The antibody Fv covers a surface of an HPr domain-containing protein from Eubacteriales where a largely hydrophobic helix lies beside strands, with acidic residues around the margin. All structures and outcomes described here are computational predictions of binding, with no experimental measurement behind them.

Target sequence: MNAFEFTYSGNTDLKQFLEDVQNCENEVWFETAQGDQLSLKSTLCQFILMSLSEHPESLSGAKVKGVGAHDREILSQYEKTI

Starting Fv: VH: QVQLQESGPGLVKPSETLSLTCTVSGFSISSYAWHWVRQAPGKGLEWLGVILYNGSTHYNTPFTSRLTISVDTSKNQFSLKLSSVTAADTAVYYCARLGLTEFDHWGQGTLVTVSS VL: EIVLTQSPDFQSVTPKEKVTITCRASQSVNGALHWYQQKPDQSPKLLIKHASQLNSGIPSRFSGSGSGTDFTLTINSLEAEDAATYYCQQYQTLPLTFGQGTKLEIK

Residues are numbered sequentially along each chain; antibody residues are marked VH or VL, and unmarked ones belong to the target. In the starting design, VH Leu52, VH His58 and VL Leu94 gather around Phe47 on the helix, while VL Tyr91 and VL Leu96 meet Leu44. The CDR-L3 backbone hydrogen-bonds to Ser42 and Thr43, and VH Leu100 rests on the strand from Asp36 to Leu38. This design is the first current lead.

The first mutant combines VL G31S with VL Y91L and ranks far worse. In CDR-L1, the new serine hydrogen-bonds to Glu27 and touches Trp29. In CDR-L3, leucine keeps the backbone hydrogen bond to Ser42 but gives up the tyrosine's packing against Ser42, Leu44 and Cys45. Losing the broad ring is a plausible cause, although the pair does not separate the mutations.

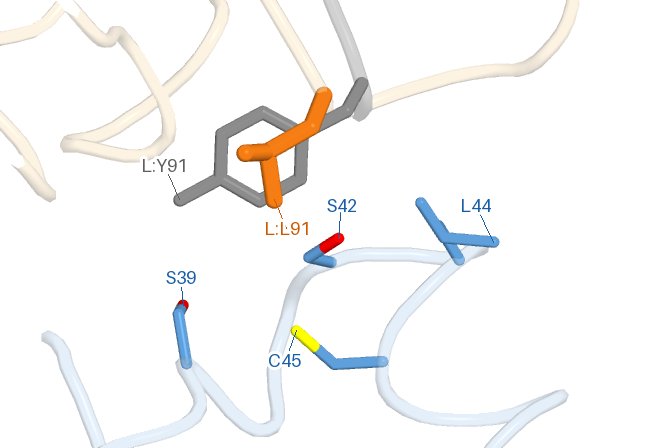
VL Y91L beside Ser42, Leu44 and Cys45, with the old side chain in gray, the new one in orange and target residues in blue. The close-ups each come from a single predicted structure, whose polar contacts are dashed; the description keeps to bonds found in a majority of the models.

VH G99Y, in CDR-H3, is computed to be unfavorable. The glycine has no lasting contact with the target, whereas tyrosine lies against Asp36 and hydrogen-bonds to it, and VH Leu98 now reaches Leu44. These gains do not explain the decline, and the glycine stays.

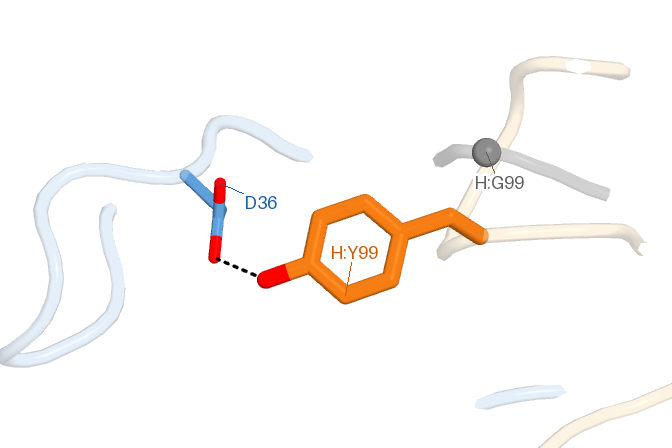
VH G99Y next to Asp36.

Pairing VL L94I with VL L96E in CDR-L3 gives a mutant that ranks worse. The isoleucine keeps Phe47 and adds Leu44, while the glutamate lies on Leu44 as its predecessor did; VL Tyr91 loses that residue. Holding a carboxylate against a hydrophobic side chain is probably costly, though either mutation could contribute.

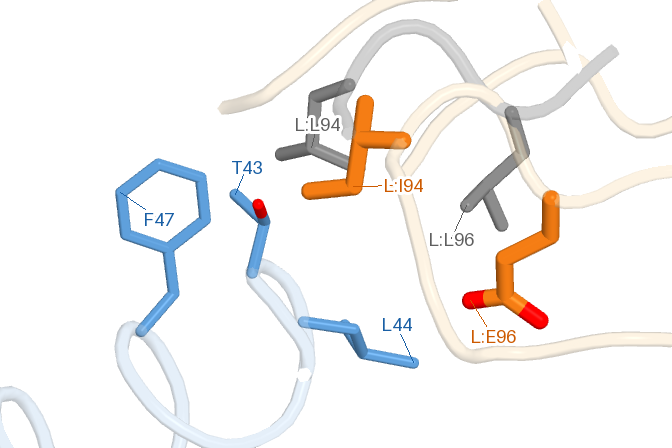
VL L94I and VL L96E with Thr43, Leu44 and Phe47.

The CDR-H2 mutation VH L52Q is predicted to be severely damaging. Leucine sits against Phe47 and Ser51, and with glutamine the Fv can no longer be placed reliably on the target. A polar amide presumably makes a poor substitute for a hydrocarbon beside the phenyl ring.

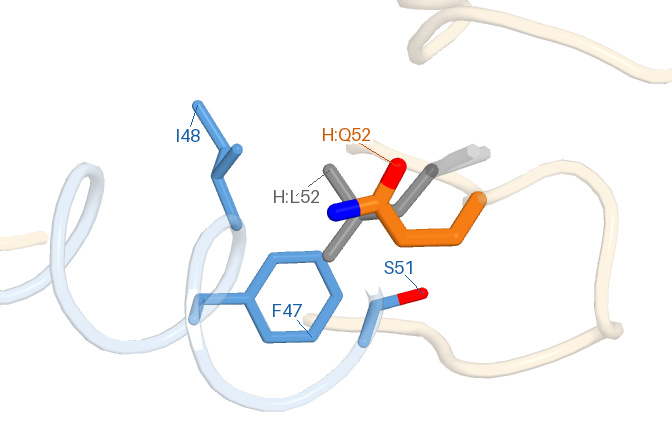
VH L52Q with Phe47, Ile48 and Ser51.

With VH H58F and VL G31N together, the design ranks far worse. In the current lead, the CDR-H2 histidine leans on Phe47 and the glycine only grazes Glu27. The mutant yields no trustworthy arrangement of the complex, so its contacts cannot be read and neither mutation can be singled out.

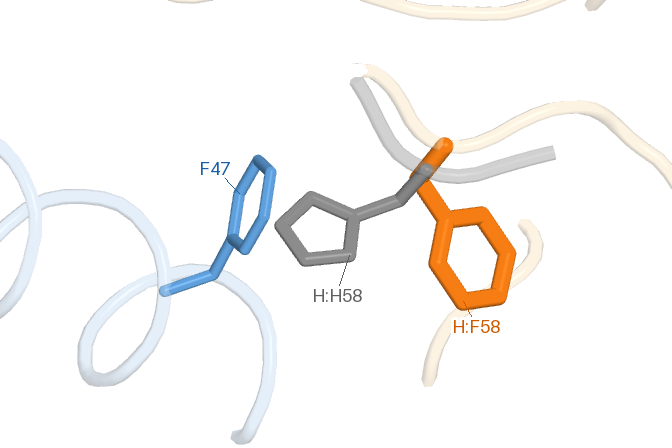
VH H58F beside Phe47.

VL Q92L, in CDR-L3, is computed to be strongly unfavorable. The glutamine side chain hydrogen-bonds to the backbone of Lys41, and its own backbone bonds to Thr43. Leucine cannot make the side-chain bond and has a branched shape, either of which might matter, but the modelled complex is too uncertain to tell. The starting design remains the current lead.

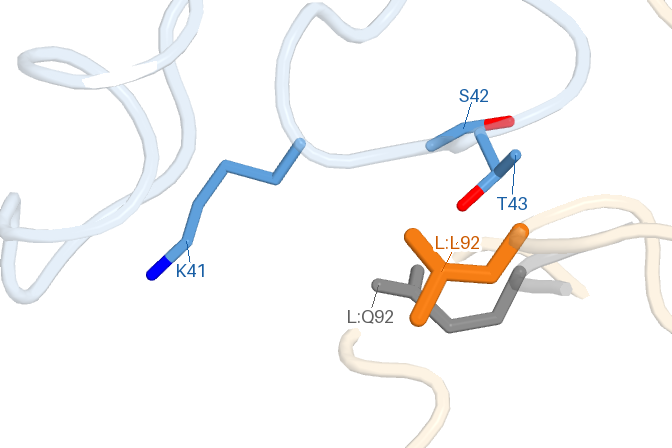
VL Q92L laid onto the earlier design's pose, with Lys41, Ser42 and Thr43.

A mutant carrying VH L98D and VL G31S ranks better. In CDR-H3, leucine's packing on Ile48 gives way to an aspartate that only brushes Leu44 and Ile48. The serine hydrogen-bonds to Glu27 through both backbone and side chain and meets Trp29, its hydroxyl being a natural partner for a carboxylate. VH Thr101 gains Leu44 and Cys45 and VL Asn30 gains Glu27, while VH Asn54 releases Glu54 and VH Leu100 releases Asp36. The credit cannot be divided, and both mutations enter the current lead.

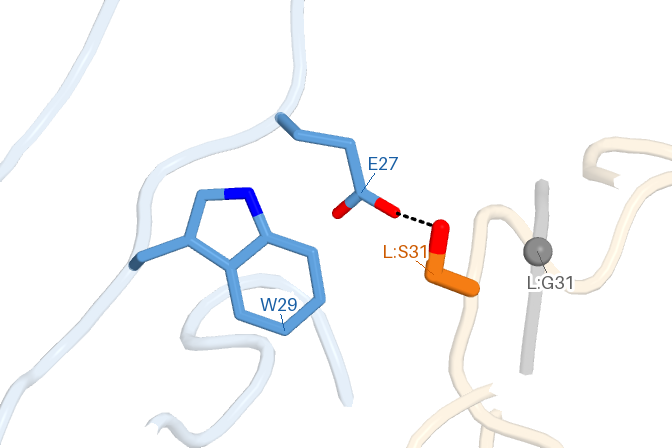
VL G31S with Glu27 and Trp29.

Tested alone on this background, VL Y91L is computed to be unfavorable. Leucine preserves the backbone bond to Ser42 and the contact with Leu44, but no longer packs against Ser42. VH His35 gains Leu44, and VL His50 loses its packing on Gln37. The tyrosine ring seems to fill this space better, which suggests that its loss also hurt the first mutant.

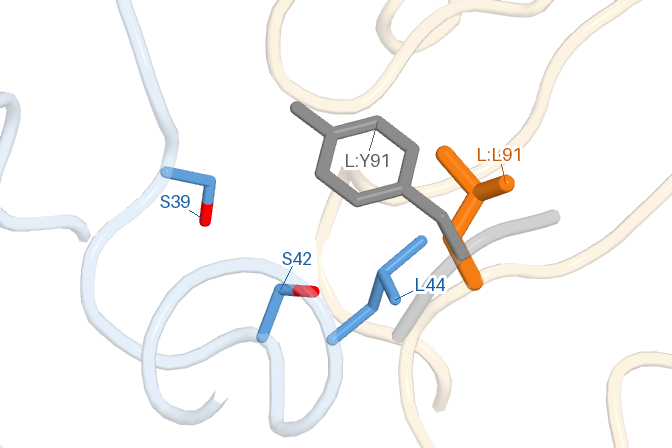
VL Y91L with Ser39, Ser42 and Leu44.

VH T101S, in CDR-H3, is predicted to be advantageous. Threonine presses on Leu44 and Cys45, whereas serine, a methyl group smaller, only skims these residues along with Gln37, Leu38 and Ile48. VH Asn54 recovers Glu54 and VH Leu100 recovers Asp36, although the losses include a salt bridge from VL Lys49 to Asp36 and the side-chain bond from VL Ser31 to Glu27. The smaller residue may let the VH loops settle more comfortably, and it is carried forward.

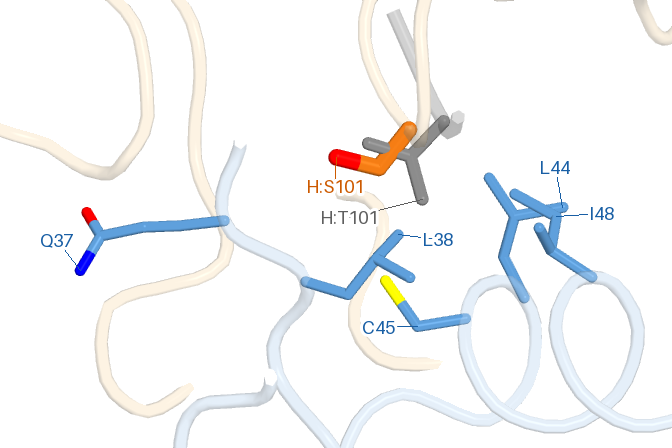
VH T101S among Gln37, Leu38, Leu44, Cys45 and Ile48.

The combination of VL N30K and VL L94I ranks far worse. In CDR-L1, asparagine's contact with Glu27 is replaced by a lysine lying against Lys41, while isoleucine touches Leu44 and Phe47 just as leucine does. VL Ser31 stops packing on Glu27, and VL His50 loses its hydrogen bond to the Gln37 backbone. Neighboring positive charges may be responsible, but so may the isoleucine, which is present in an earlier unfavorable pair.

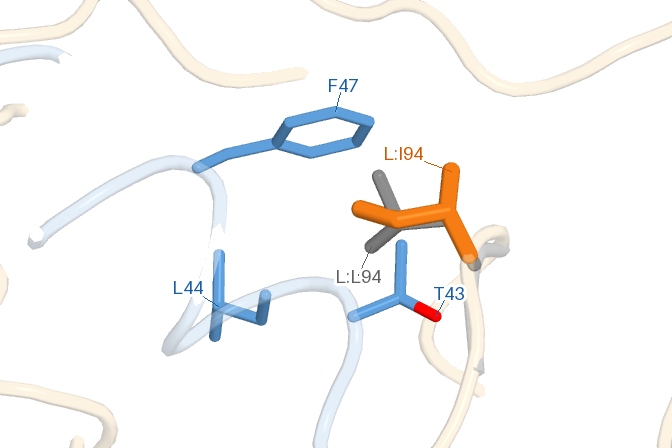
VL L94I with Thr43, Leu44 and Phe47.

VH G99Y, now made on the current lead, leaves the ranking essentially unchanged. Tyrosine again supplies the packing and hydrogen bond to Asp36 that glycine lacks, but VH Leu100 loses its own contact there. One contact may simply be traded for another, and the mutation is not kept.

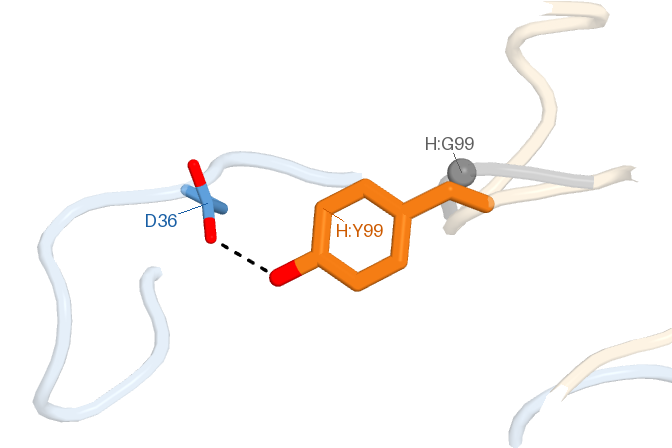
VH G99Y and the target's Asp36.

In CDR-L2, VL H50L is predicted to be highly damaging. Both side chains lie against Trp29, but only histidine can hydrogen-bond to the Gln37 backbone. VH Ser101 takes up a bond to that backbone, among other gains, while VH Asn54 loses Glu54 and VL Tyr91 loses its packing on Ser42. Hydrophobic contact alone appears insufficient at a position facing a strand's polar backbone.

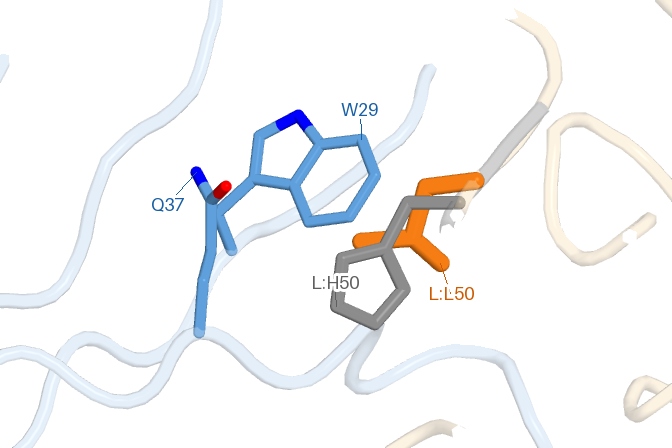
VL H50L with Trp29 and Gln37.

VL N30D is computed to be favorable and joins the current lead. Aspartate touches Glu27 as asparagine does, but brings negative charges close together, which would ordinarily be a penalty. Meanwhile VL Ser31 exchanges packing on Glu27 for a renewed side-chain hydrogen bond, and VL Gln92 loses its bond to the Lys41 backbone. The restored serine bond may help, but the contacts do not fully account for the gain.

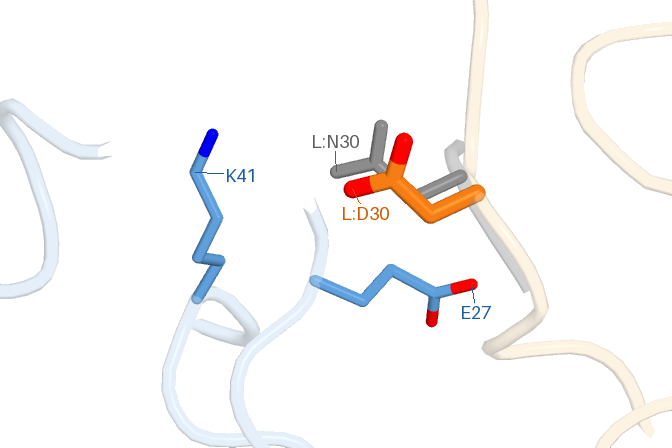
VL N30D with Glu27 and Lys41.

The mutation VL Q92M is predicted to be tolerated, ranking about level with the current lead. Methionine retains the backbone-to-backbone hydrogen bond with Thr43 and adds packing on Lys41 and Ser42. Unbranched and flexible like glutamine, it seems to fit without offering an advantage, and glutamine is retained.

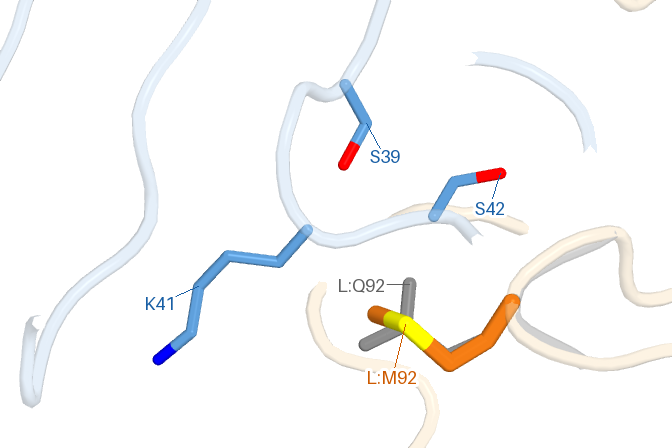
VL Q92M near Ser39, Lys41 and Ser42.

Introducing VH H58G together with the reversion VL S31G is computed to be strongly unfavorable. Without the histidine ring, only a faint contact with Phe47 remains at that position, and without the serine hydroxyl, only the backbone bond to Glu27 survives. VH Tyr53 and VH Asn54 also stop packing against Ser51. Each mutation removes an interaction, so both may share in the decline.

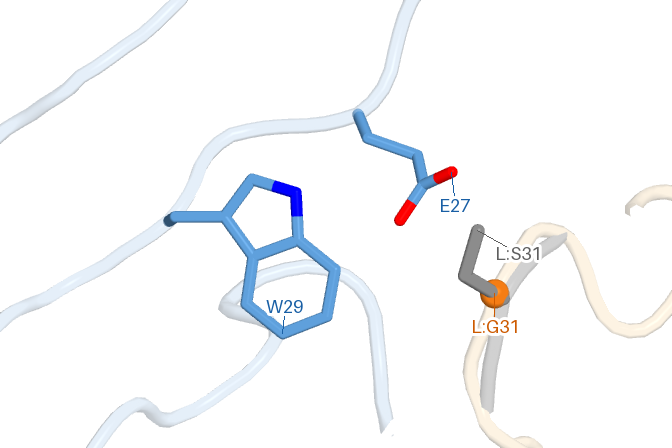
VL S31G with Glu27 and Trp29.

VL Q92W ranks far worse than the current lead. Tryptophan keeps the backbone bond to Thr43 and adds the same contacts with Lys41 and Ser42 as methionine, so contacts alone do not explain the difference. Taken with the leucine result on the starting design, this suggests that the position accepts slender, flexible side chains more readily than branched or bulky ones.

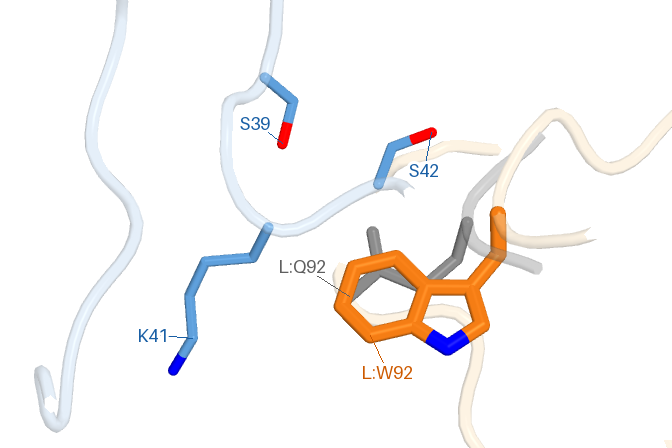
VL Q92W near Ser39, Lys41 and Ser42.

The double mutant VH L100F with VL S31F is predicted to be damaging. In CDR-H3, phenylalanine keeps leucine's contacts with Asp36 and Leu38 and extends to Ile48. In CDR-L1, phenylalanine lies on Glu27 and Trp29 but forfeits the serine's hydrogen bonds. Covering a carboxylate with a nonpolar ring is a likely cost, though neither mutation is tested alone.

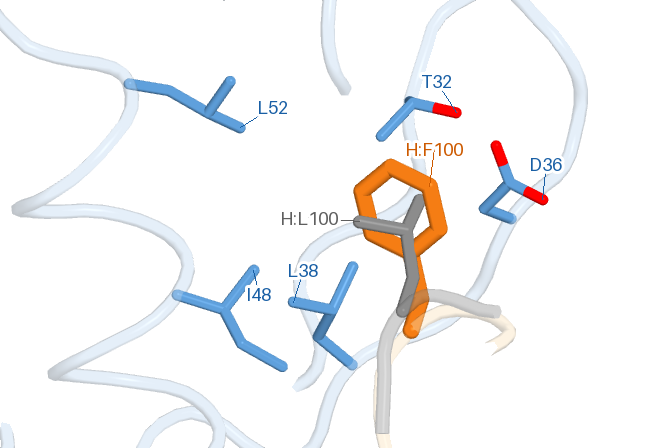
VH L100F with Asp36, Leu38, Ile48 and nearby target residues.

On its own, VH H58K ranks worse. Lysine still reaches Phe47, but the surrounding contacts shift: VH Tyr53 and VH Asn54 lose their packing on Ser51, and the tyrosine also leaves Leu52. New contacts from VH Ala33 to Ile48, VH Val50 to Phe47 and VH Tyr53 to Glu54 do not compensate. The compact histidine may seat CDR-H2 on the helix better than a long, charged chain.

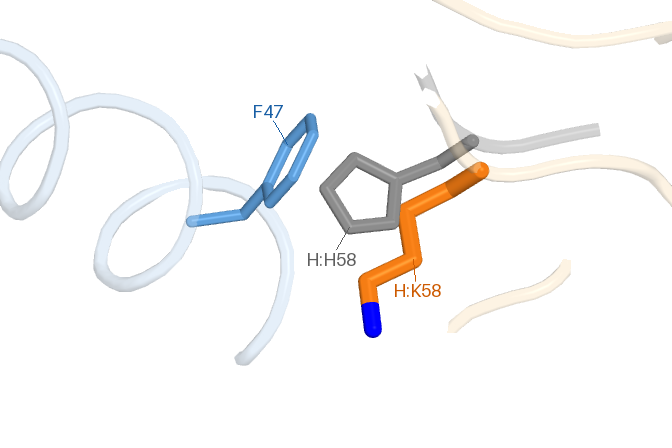
VH H58K beside Phe47.

The best design overall carries VH L98D, VH T101S, VL N30D and VL G31S. It ranks far better than the starting Fv, and its interface is predicted with confidence.

Final Fv: VH: QVQLQESGPGLVKPSETLSLTCTVSGFSISSYAWHWVRQAPGKGLEWLGVILYNGSTHYNTPFTSRLTISVDTSKNQFSLKLSSVTAADTAVYYCARDGLSEFDHWGQGTLVTVSS VL: EIVLTQSPDFQSVTPKEKVTITCRASQSVDSALHWYQQKPDQSPKLLIKHASQLNSGIPSRFSGSGSGTDFTLTINSLEAEDAATYYCQQYQTLPLTFGQGTKLEIK

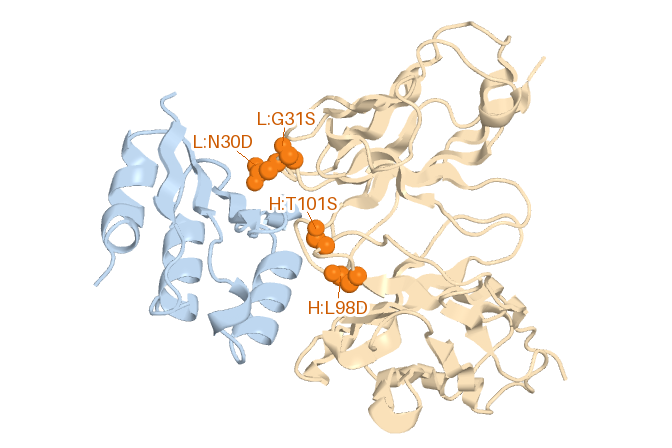
The whole final complex, with the target in pale blue, the Fv in pale orange and the side chains that differ from the start as orange spheres.

Against this target, the predictions favor a binder that covers the helix with nonpolar and ring-bearing side chains. VH Leu52, VH His58 and VL Leu94 surround Phe47, VL Leu96 meets Leu44, VL Tyr91 spans Ser42 and Cys45, and VH Tyr53 and VH Asn54 lie over Ser51. VH Leu100 extends the cover to the strand at Leu38. Around this core, they favor hydrogen bonds from the CDR-L3 backbone to Ser42 and Thr43, from VL His50 to the Gln37 backbone, and from a small hydroxyl side chain at VL 31 to Glu27. Serine is preferred to threonine at VH 101 and aspartate to asparagine at VL 30, while aspartate at VH 98 is supported only as part of a pair.

The predictions disfavor glutamine at VH 52, lysine at VH 58, leucine in place of the rings at VL 50 and VL 91, and branched or bulky residues at VL 92. With less certainty, because the evidence comes from paired mutations, they also argue against an acid on Leu44, a lysine beside Lys41 and isoleucine at VL 94. Tyrosine at VH 99 brings no benefit despite its added contacts, and in general predicted binding gains more here from small polar substitutions around an intact hydrophobic core than from larger side chains.